User: The target is tRNA-specific adenosine deaminase, which converts adenosine to inosine in tRNA. Where does this 65-residue minibinder sit on it?

Target: MTASPPNPSSSPSPRPASDPVRDPWQAPMRRALAEAERAASAGDVPVGAVVLGPDGTELAAAHNEREATGDPTAHAEILALRRAAEAVGEWRLTDCTLVVTLEPCTMCAGALVQSRVARVVYGARDEKAGAAGSLWDVIRDRRLNHRPEVIAGVLEDDCATRLTAFFRML

Starting binder: MIIEIIEIGDFRIRAYAEEDNGSHELEIERRDLKTGKWDFIYSKPADPDDEEVVEEFIRRIRAMA

Predicted complex (target, then binder):
Amino acid sequence: MTASPPNPSSSPSPRPASDPVRDPWQAPMRRALAEAERAASAGDVPVGAVVLGPDGTELAAAHNEREATGDPTAHAEILALRRAAEAVGEWRLTDCTLVVTLEPCTMCAGALVQSRVARVVYGARDEKAGAAGSLWDVIRDRRLNHRPEVIAGVLEDDCATRLTAFFRML
Amino acid sequence: MIIEIIEIGDFRIRAYAEEDNGSHELEIERRDLKTGKWDFIYSKPADPDDEEVVEEFIRRIRAMA
């Protein structure tokens, strides 16, 4: 069970606290945050996403583009999943990981399940629209024929701050 | 619903199963010290009778505690 395992370094004197569940996902989440910053110039909510392959390499990155494109379904997750499938050459994203700065809504939760990703990692919880445990839970329902591993709260404060800052600027 | 609770520090492991189809999830939650509520942080489909998986979950929360 060594999924993408960059071991803790053998360097002397690492940090005393560790979070082996969430620490491995900080770097990909910072990459997703960098994508999120690109959405705001068009007035889009700053949500970013990346899809990682089985070896941890980035297959796709995307940000929210609803305002930019006029496409009501152009959420970061949807775009990232589609681009990853295109890059792999097939629709099943088996053993891939979706990393997204905000908890998926019901649309994106359904999409990620249908894409067969092995794992979803999200940053900020979405109390108003989150479908990965906050308001609904659409990715762990027993009737689904695929249920991913779920990691929540990676860089949660950073992800939430980007959203709060955006909404304050109107 | 079957709930199995192991609590270490501010973390707990819960097992969840649907009675009809036998599907199982193992979950890790952390107590938010400000609100007292349990926040979900990790889950995967796994059988709580699988000692290796449960020991892995325990090792993870001990590293975080």

Reply: The binder's fourth strand pairs with the target strand running from Glu149 to Ala152. Around it, the target presents a loop carrying Asp19, Pro20 and Val21, and several arginines. All structures and binding effects here are computed, not measured in a laboratory.

User: What does Ala63Ser do? This alanine in the binder's helix rests on target Pro20.

Reply: It is predicted to be deleterious, so the starting design stays. No reliable pose emerges, but a hydroxyl may suit the nonpolar proline ring poorly.

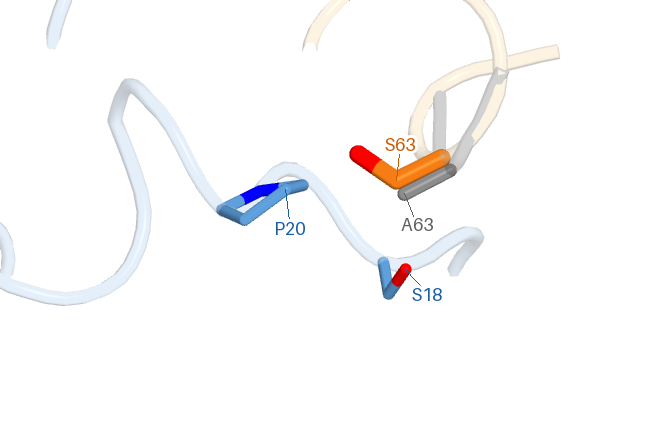
Ala63Ser near target Ser18 and Pro20, with the old side chain gray, the new one orange and target residues blue. These views use one predicted model apiece and draw its polar contacts as dashes; the text goes by what most predictions agree on, which may be fewer bonds.

User: And Met64Tyr, next door? The methionine touches target Asp19 and Val21.

Reply: The calculation favors it, making this the best design so far. Tyrosine keeps both contacts, reaches target Pro20 and hydrogen-bonds to Asp19, which plausibly explains the gain.

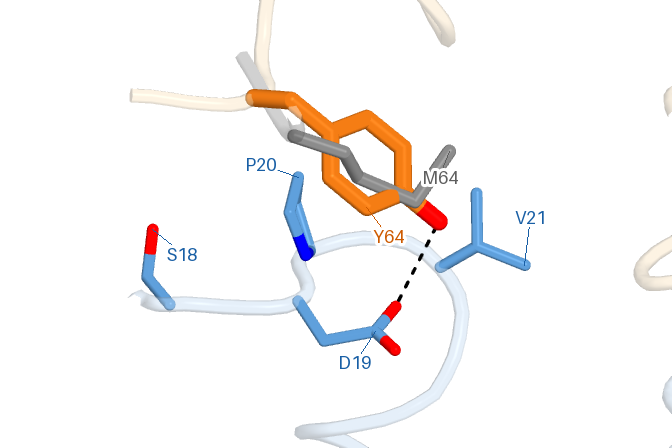
Met64Tyr beside target Ser18, Asp19, Pro20 and Val21.

User: What about His24Glu + Pro45Met? The third-strand histidine grazes target Arg147, and the fourth-strand proline lies against it.

Reply: The pair is predicted to be very harmful and is dropped. The binder cannot be placed confidently. Losing proline's rigidity might matter, but either mutation could be responsible.

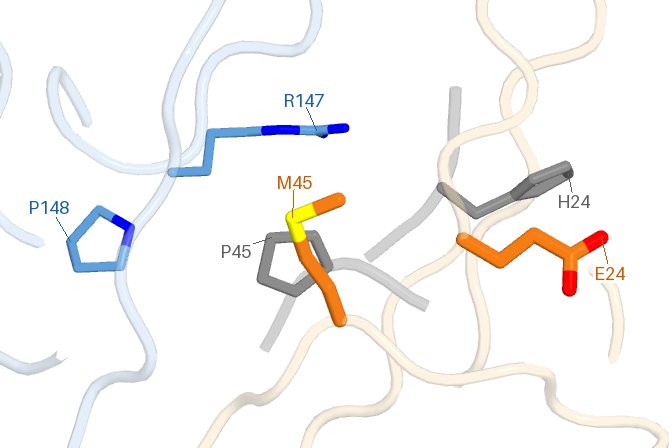
His24Glu + Pro45Met near target Arg147 and Pro148.

User: How does Ser23Trp + Asp39Gln + Ile41Trp + Ser43Tyr fare?

Reply: Beforehand, binder Ser23 hydrogen-bonds to target Arg142's backbone and Ser43 to target Arg140. Asp39 forms salt bridges with target Arg22 and Arg125, while Ile41 touches target Val21 and Arg22. The combination is expected to reduce affinity and is set aside. Strand pairing survives, and Tyr43 reaches target Arg147 and Pro148, but Trp23 has no steady partner, Gln39 cannot form salt bridges and the binder shifts. Those losses may outweigh the added packing.

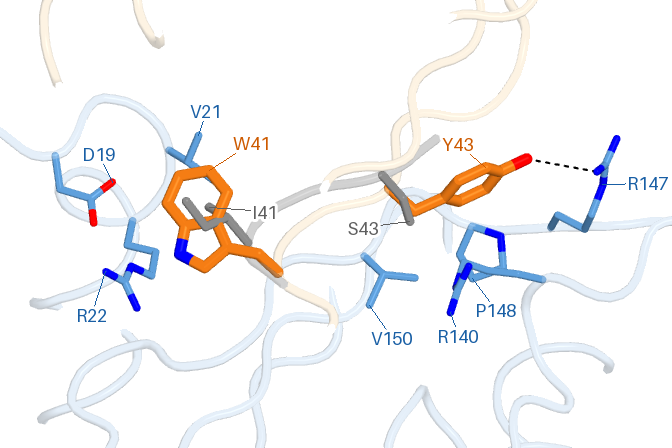
Ile41Trp + Ser43Tyr with target Val21, Arg22, Arg140, Arg147, Pro148 and Val150.

User: Tyr64Phe removes the hydroxyl from the residue that hydrogen-bonds to target Asp19. What follows?

Reply: It is strongly disfavored by the calculation, so tyrosine stays. No dependable pose is found, suggesting that a ring this large needs a polar anchor here.

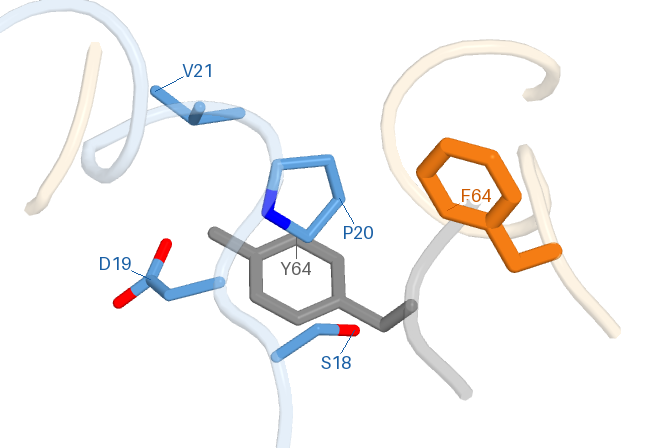
Tyr64Phe laid onto the earlier pose, beside target Ser18 through Val21.

User: And Tyr64Val, replacing the ring that covers target Asp19, Pro20 and Val21?

Reply: It is predicted to be beneficial and is carried forward. Valine touches only Pro20, but binder Phe11 now meets target Asp19, Ile28 meets target Val21, and Arg30 hydrogen-bonds to target Ser18's backbone. A compact side chain seems to let the target loop settle against the binder's sheet.

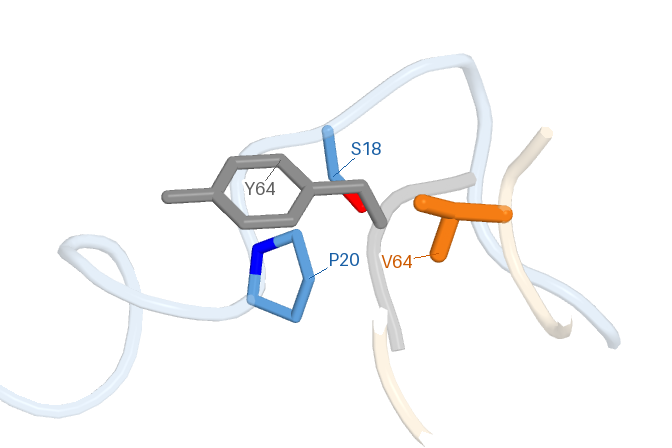
Tyr64Val near target Ser18 and Pro20, with the old binder laid onto the new pose.

User: What about Ile8Val + Val64Tyr? Ile8, in the first strand, has no stable target contact, while Val64 touches target Pro20.

Reply: This design is disfavored by the calculation and is not kept. Val8 finds no partner either. Tyr64 regains its bond to target Asp19, but the new loop contacts of binder Phe11, Ile28 and Arg30 disappear, probably a poor exchange.

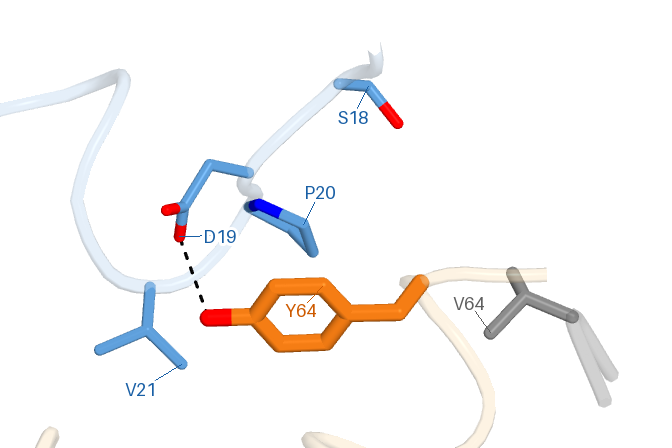
Val64Tyr beside target Ser18 through Val21, with the old binder laid onto the new pose.

User: What happens with Arg30Met + Tyr42Leu?

Reply: Arg30, in the third strand, bonds to target Ser18 and forms a salt bridge with Asp19. Tyr42, in the fourth, lies across target Val21, Glu149 and Ile151, hydrogen-bonding to the glutamate. Replacing both is expected to reduce affinity sharply, so both stay. Met30 only brushes the loop, and Leu42 loses Glu149. The missing polar interactions are the likely cost.

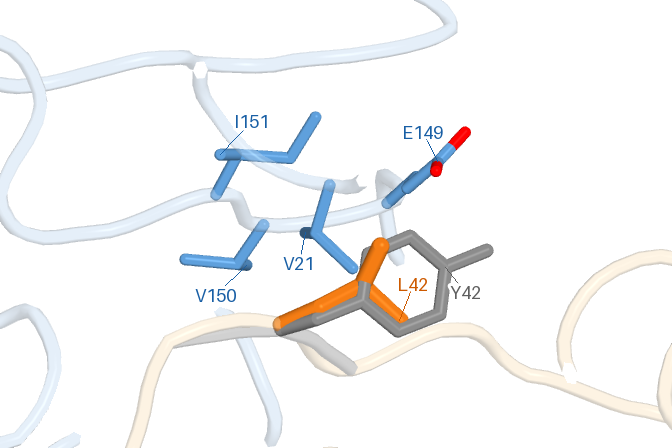
Tyr42Leu with target Val21, Glu149, Val150 and Ile151.

User: And Ile41Gln + Ser43Met? Their backbones pair with target Ala152 and Val150, respectively, and the isoleucine contacts target Val21 and Arg22.

Reply: The pair is predicted to be highly deleterious and is discarded. With no trustworthy pose, the cause is uncertain: glutamine may weaken nonpolar packing, or methionine may crowd the paired strands.

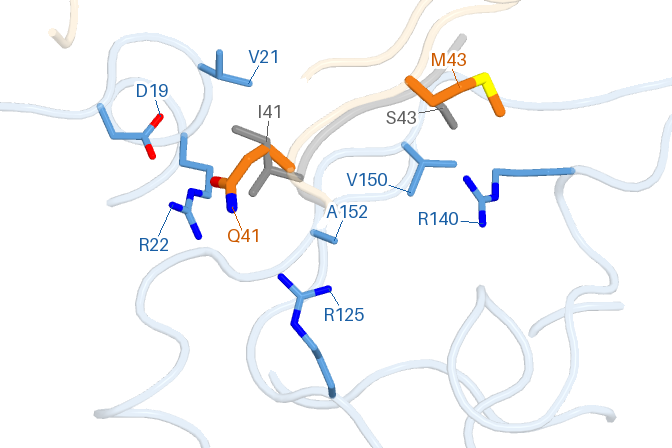
Ile41Gln + Ser43Met laid onto the earlier pose, near target Val21, Arg22, Arg140, Val150 and Ala152.

User: How about Asp20Glu + Ser23Val + Glu27Arg + Lys44Arg?

Reply: Asp20, in a binder loop, has no steady target contact. In the sheet, Ser23 grazes target Arg147, Glu27 forms a salt bridge with target Arg140, and Lys44 touches target Glu149. The set is predicted to be helpful and becomes the best design so far. Arg27 pairs with target Asp137 despite the like charge of Arg140 nearby, Arg44 still touches Glu149, and Glu20 and Val23 make no lasting contact. Binder Ser43 also gains a hydrogen bond to Arg140. The rearranged polar contacts may help, though no single mutation can be credited.

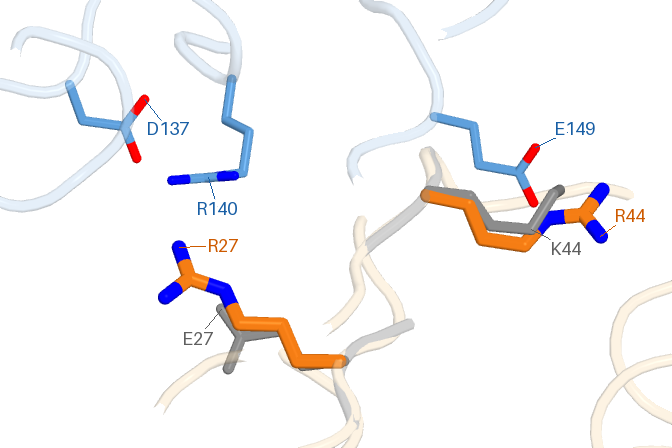
Glu27Arg + Lys44Arg with target Asp137, Arg140 and Glu149.

User: What does Arg27Val + Ile28Glu + Ser43His + Arg60Lys do? In that order, the old residues contact target Asp137, Val21, Arg140 and Pro20.

Reply: The calculation heavily disfavors it, so it is dropped. No convincing pose remains. Removing a salt bridge while placing a charge beside nonpolar Val21 could be to blame.

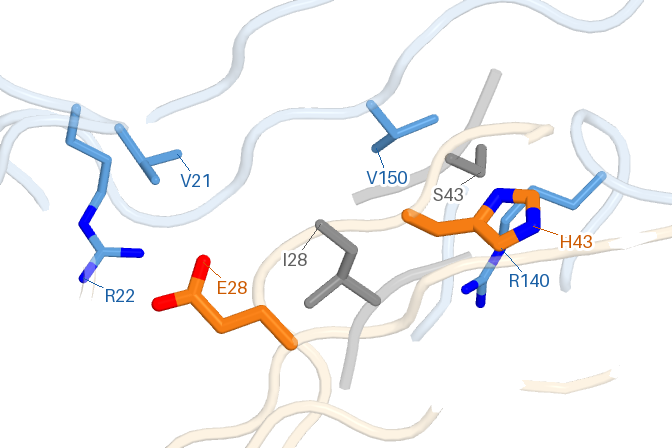
Ile28Glu + Ser43His near target Val21, Arg22, Arg140 and Val150.

User: And Arg60Leu alone, where the helix leans on target Pro20?

Reply: It is predicted to be very harmful, and arginine stays. Leucine touches target Pro20 and Val21, but the binder shifts, and its Phe11 and Ile28 lose the loop. Extra local packing apparently disturbs the wider fit.

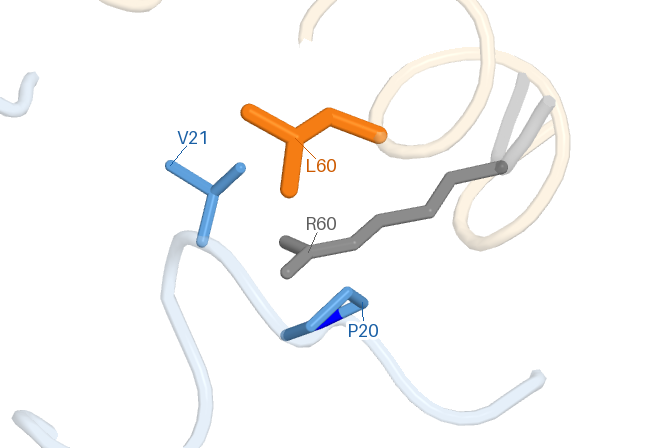
Arg60Leu beside target Pro20 and Val21, with the old binder laid onto the new pose.

User: What about Phe11Tyr + Arg30Val + Asp39Glu + Arg60Met?

Reply: Binder Phe11, in the second strand, and Arg30 both contact target Asp19. Phe11 and Arg60 touch target Pro20, and Asp39 brushes target Arg125. This design is expected to reduce affinity greatly and is not kept. The pose moves: Glu39 forms a salt bridge with Arg125 and Met60 meets target Val21, but Tyr11 and Val30 disengage, probably loosening the hold on the loop.

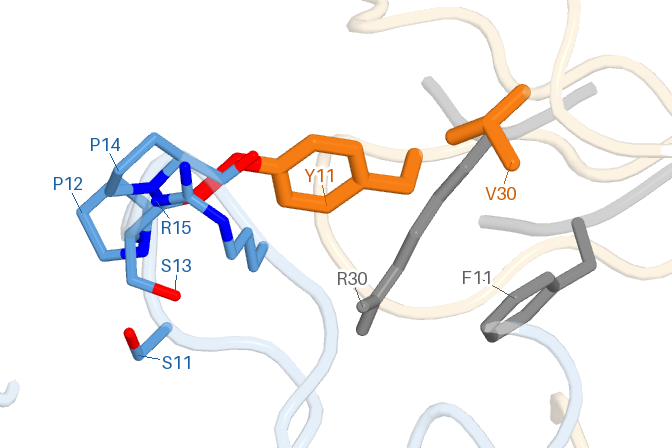
Phe11Tyr + Arg30Val near target Ser11 through Arg15, with the old binder laid onto the new pose.

User: How does His24Tyr + Phe40Leu fare? The histidine touches target Arg142, and the fourth-strand phenylalanine sits against target Arg140, Val150 and Ala152.

Reply: The pair is expected to enhance affinity and is carried forward. Tyr24 keeps the Arg142 contact. Leu40 retains a backbone hydrogen bond with target Arg125 but loses the ring's packing, while binder Ser43 settles against Arg140. These contacts do not clearly explain the gain.

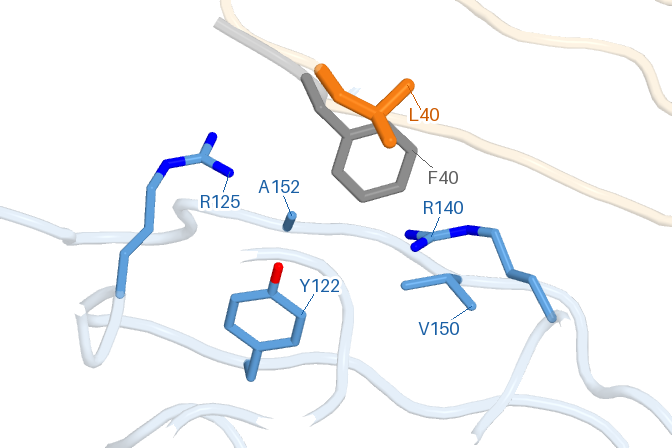
Phe40Leu among target Tyr122, Arg125, Arg140, Val150 and Ala152.

User: And Ile2Glu, at a first-strand position with no steady target contact?

Reply: It is predicted to be strongly deleterious, so isoleucine stays. Glutamate does not engage the target either, yet binder Tyr24 loses target Arg142 and Phe57 loses target Val21. Replacing a strand-favoring hydrophobic residue with a charge may unsettle the fold.

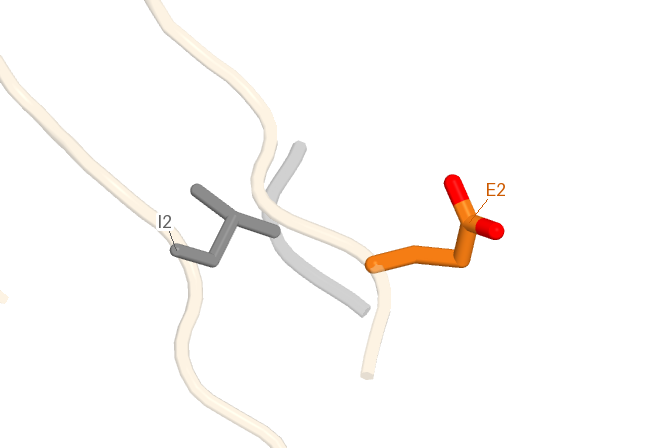
Ile2Glu, with no target residue close enough to draw.

User: What about Ala17Ile? This second-strand alanine also lacks a stable target contact.

Reply: The calculation strongly disfavors it, and alanine is retained. Isoleucine gains no partner, while binder Tyr24 loses target Arg142 and Arg30 loses its bond to target Ser18. The added bulk may distort the binder's own packing.

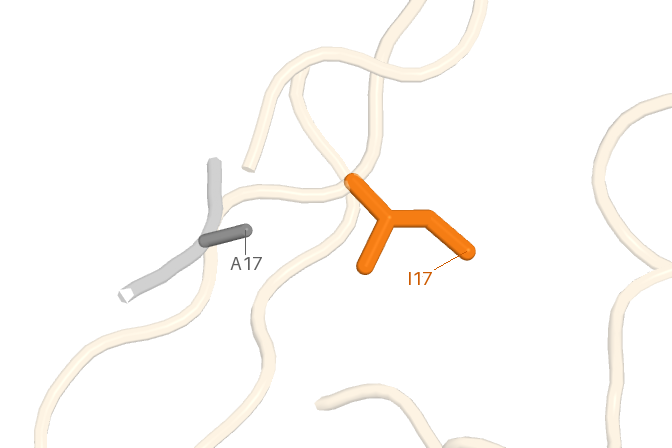
Ala17Ile, with the old binder laid onto the new pose and no target residue nearby.

User: What does Val64Tyr do by itself? The valine now touches target Ser18 and Pro20.

Reply: It is predicted to be very harmful, so valine stays. Tyrosine again bonds to target Asp19 at the expense of loop contacts from binder Phe11, Ile28 and Arg30. This supports the idea that the ring keeps the loop from the sheet.

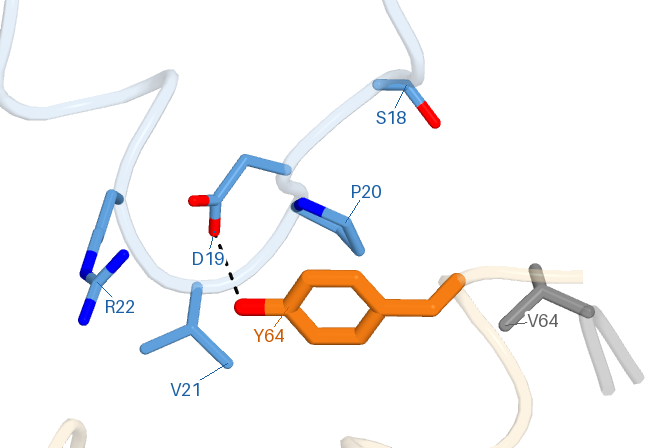
Val64Tyr beside target Ser18 through Arg22, with the old binder laid onto the new pose.

User: Which design is best overall?

Reply: The one carrying Asp20Glu + Ser23Val + His24Tyr + Glu27Arg + Phe40Leu + Lys44Arg + Met64Val. The calculation strongly favors it over the start and predicts its interface confidently.

Final binder: MIIEIIEIGDFRIRAYAEEENGVYELRIERRDLKTGKWDLIYSRPADPDDEEVVEEFIRRIRAVA

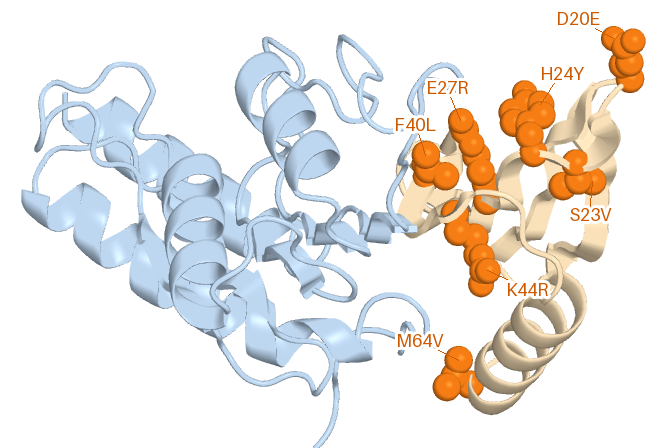
The final complex, with the target pale blue, the binder pale orange and side chains that differ from the start as orange spheres.

User: What does this target want from a binder?

Reply: The predictions favor an edge strand whose positions 41 and 43 pair with target Ala152 and Val150, carrying nonpolar Ile41, small polar Ser43, and Tyr42 to hydrogen-bond with target Glu149. They favor holding the target's Ser18 to Val21 loop with hydrophobic Phe11 and Ile28, arginines at 30 and 60, and a compact valine at 64. Binder Tyr24, Arg27, Leu40 and Arg44 also fit, though, like several of these preferences, they rest on combined mutations.

The predictions argue against an aromatic ring in place of binder Val64, leucine at 60 and serine at 63. They also disfavor glutamate at 2 and isoleucine at 17, where the original residues probably support the fold behind the interface.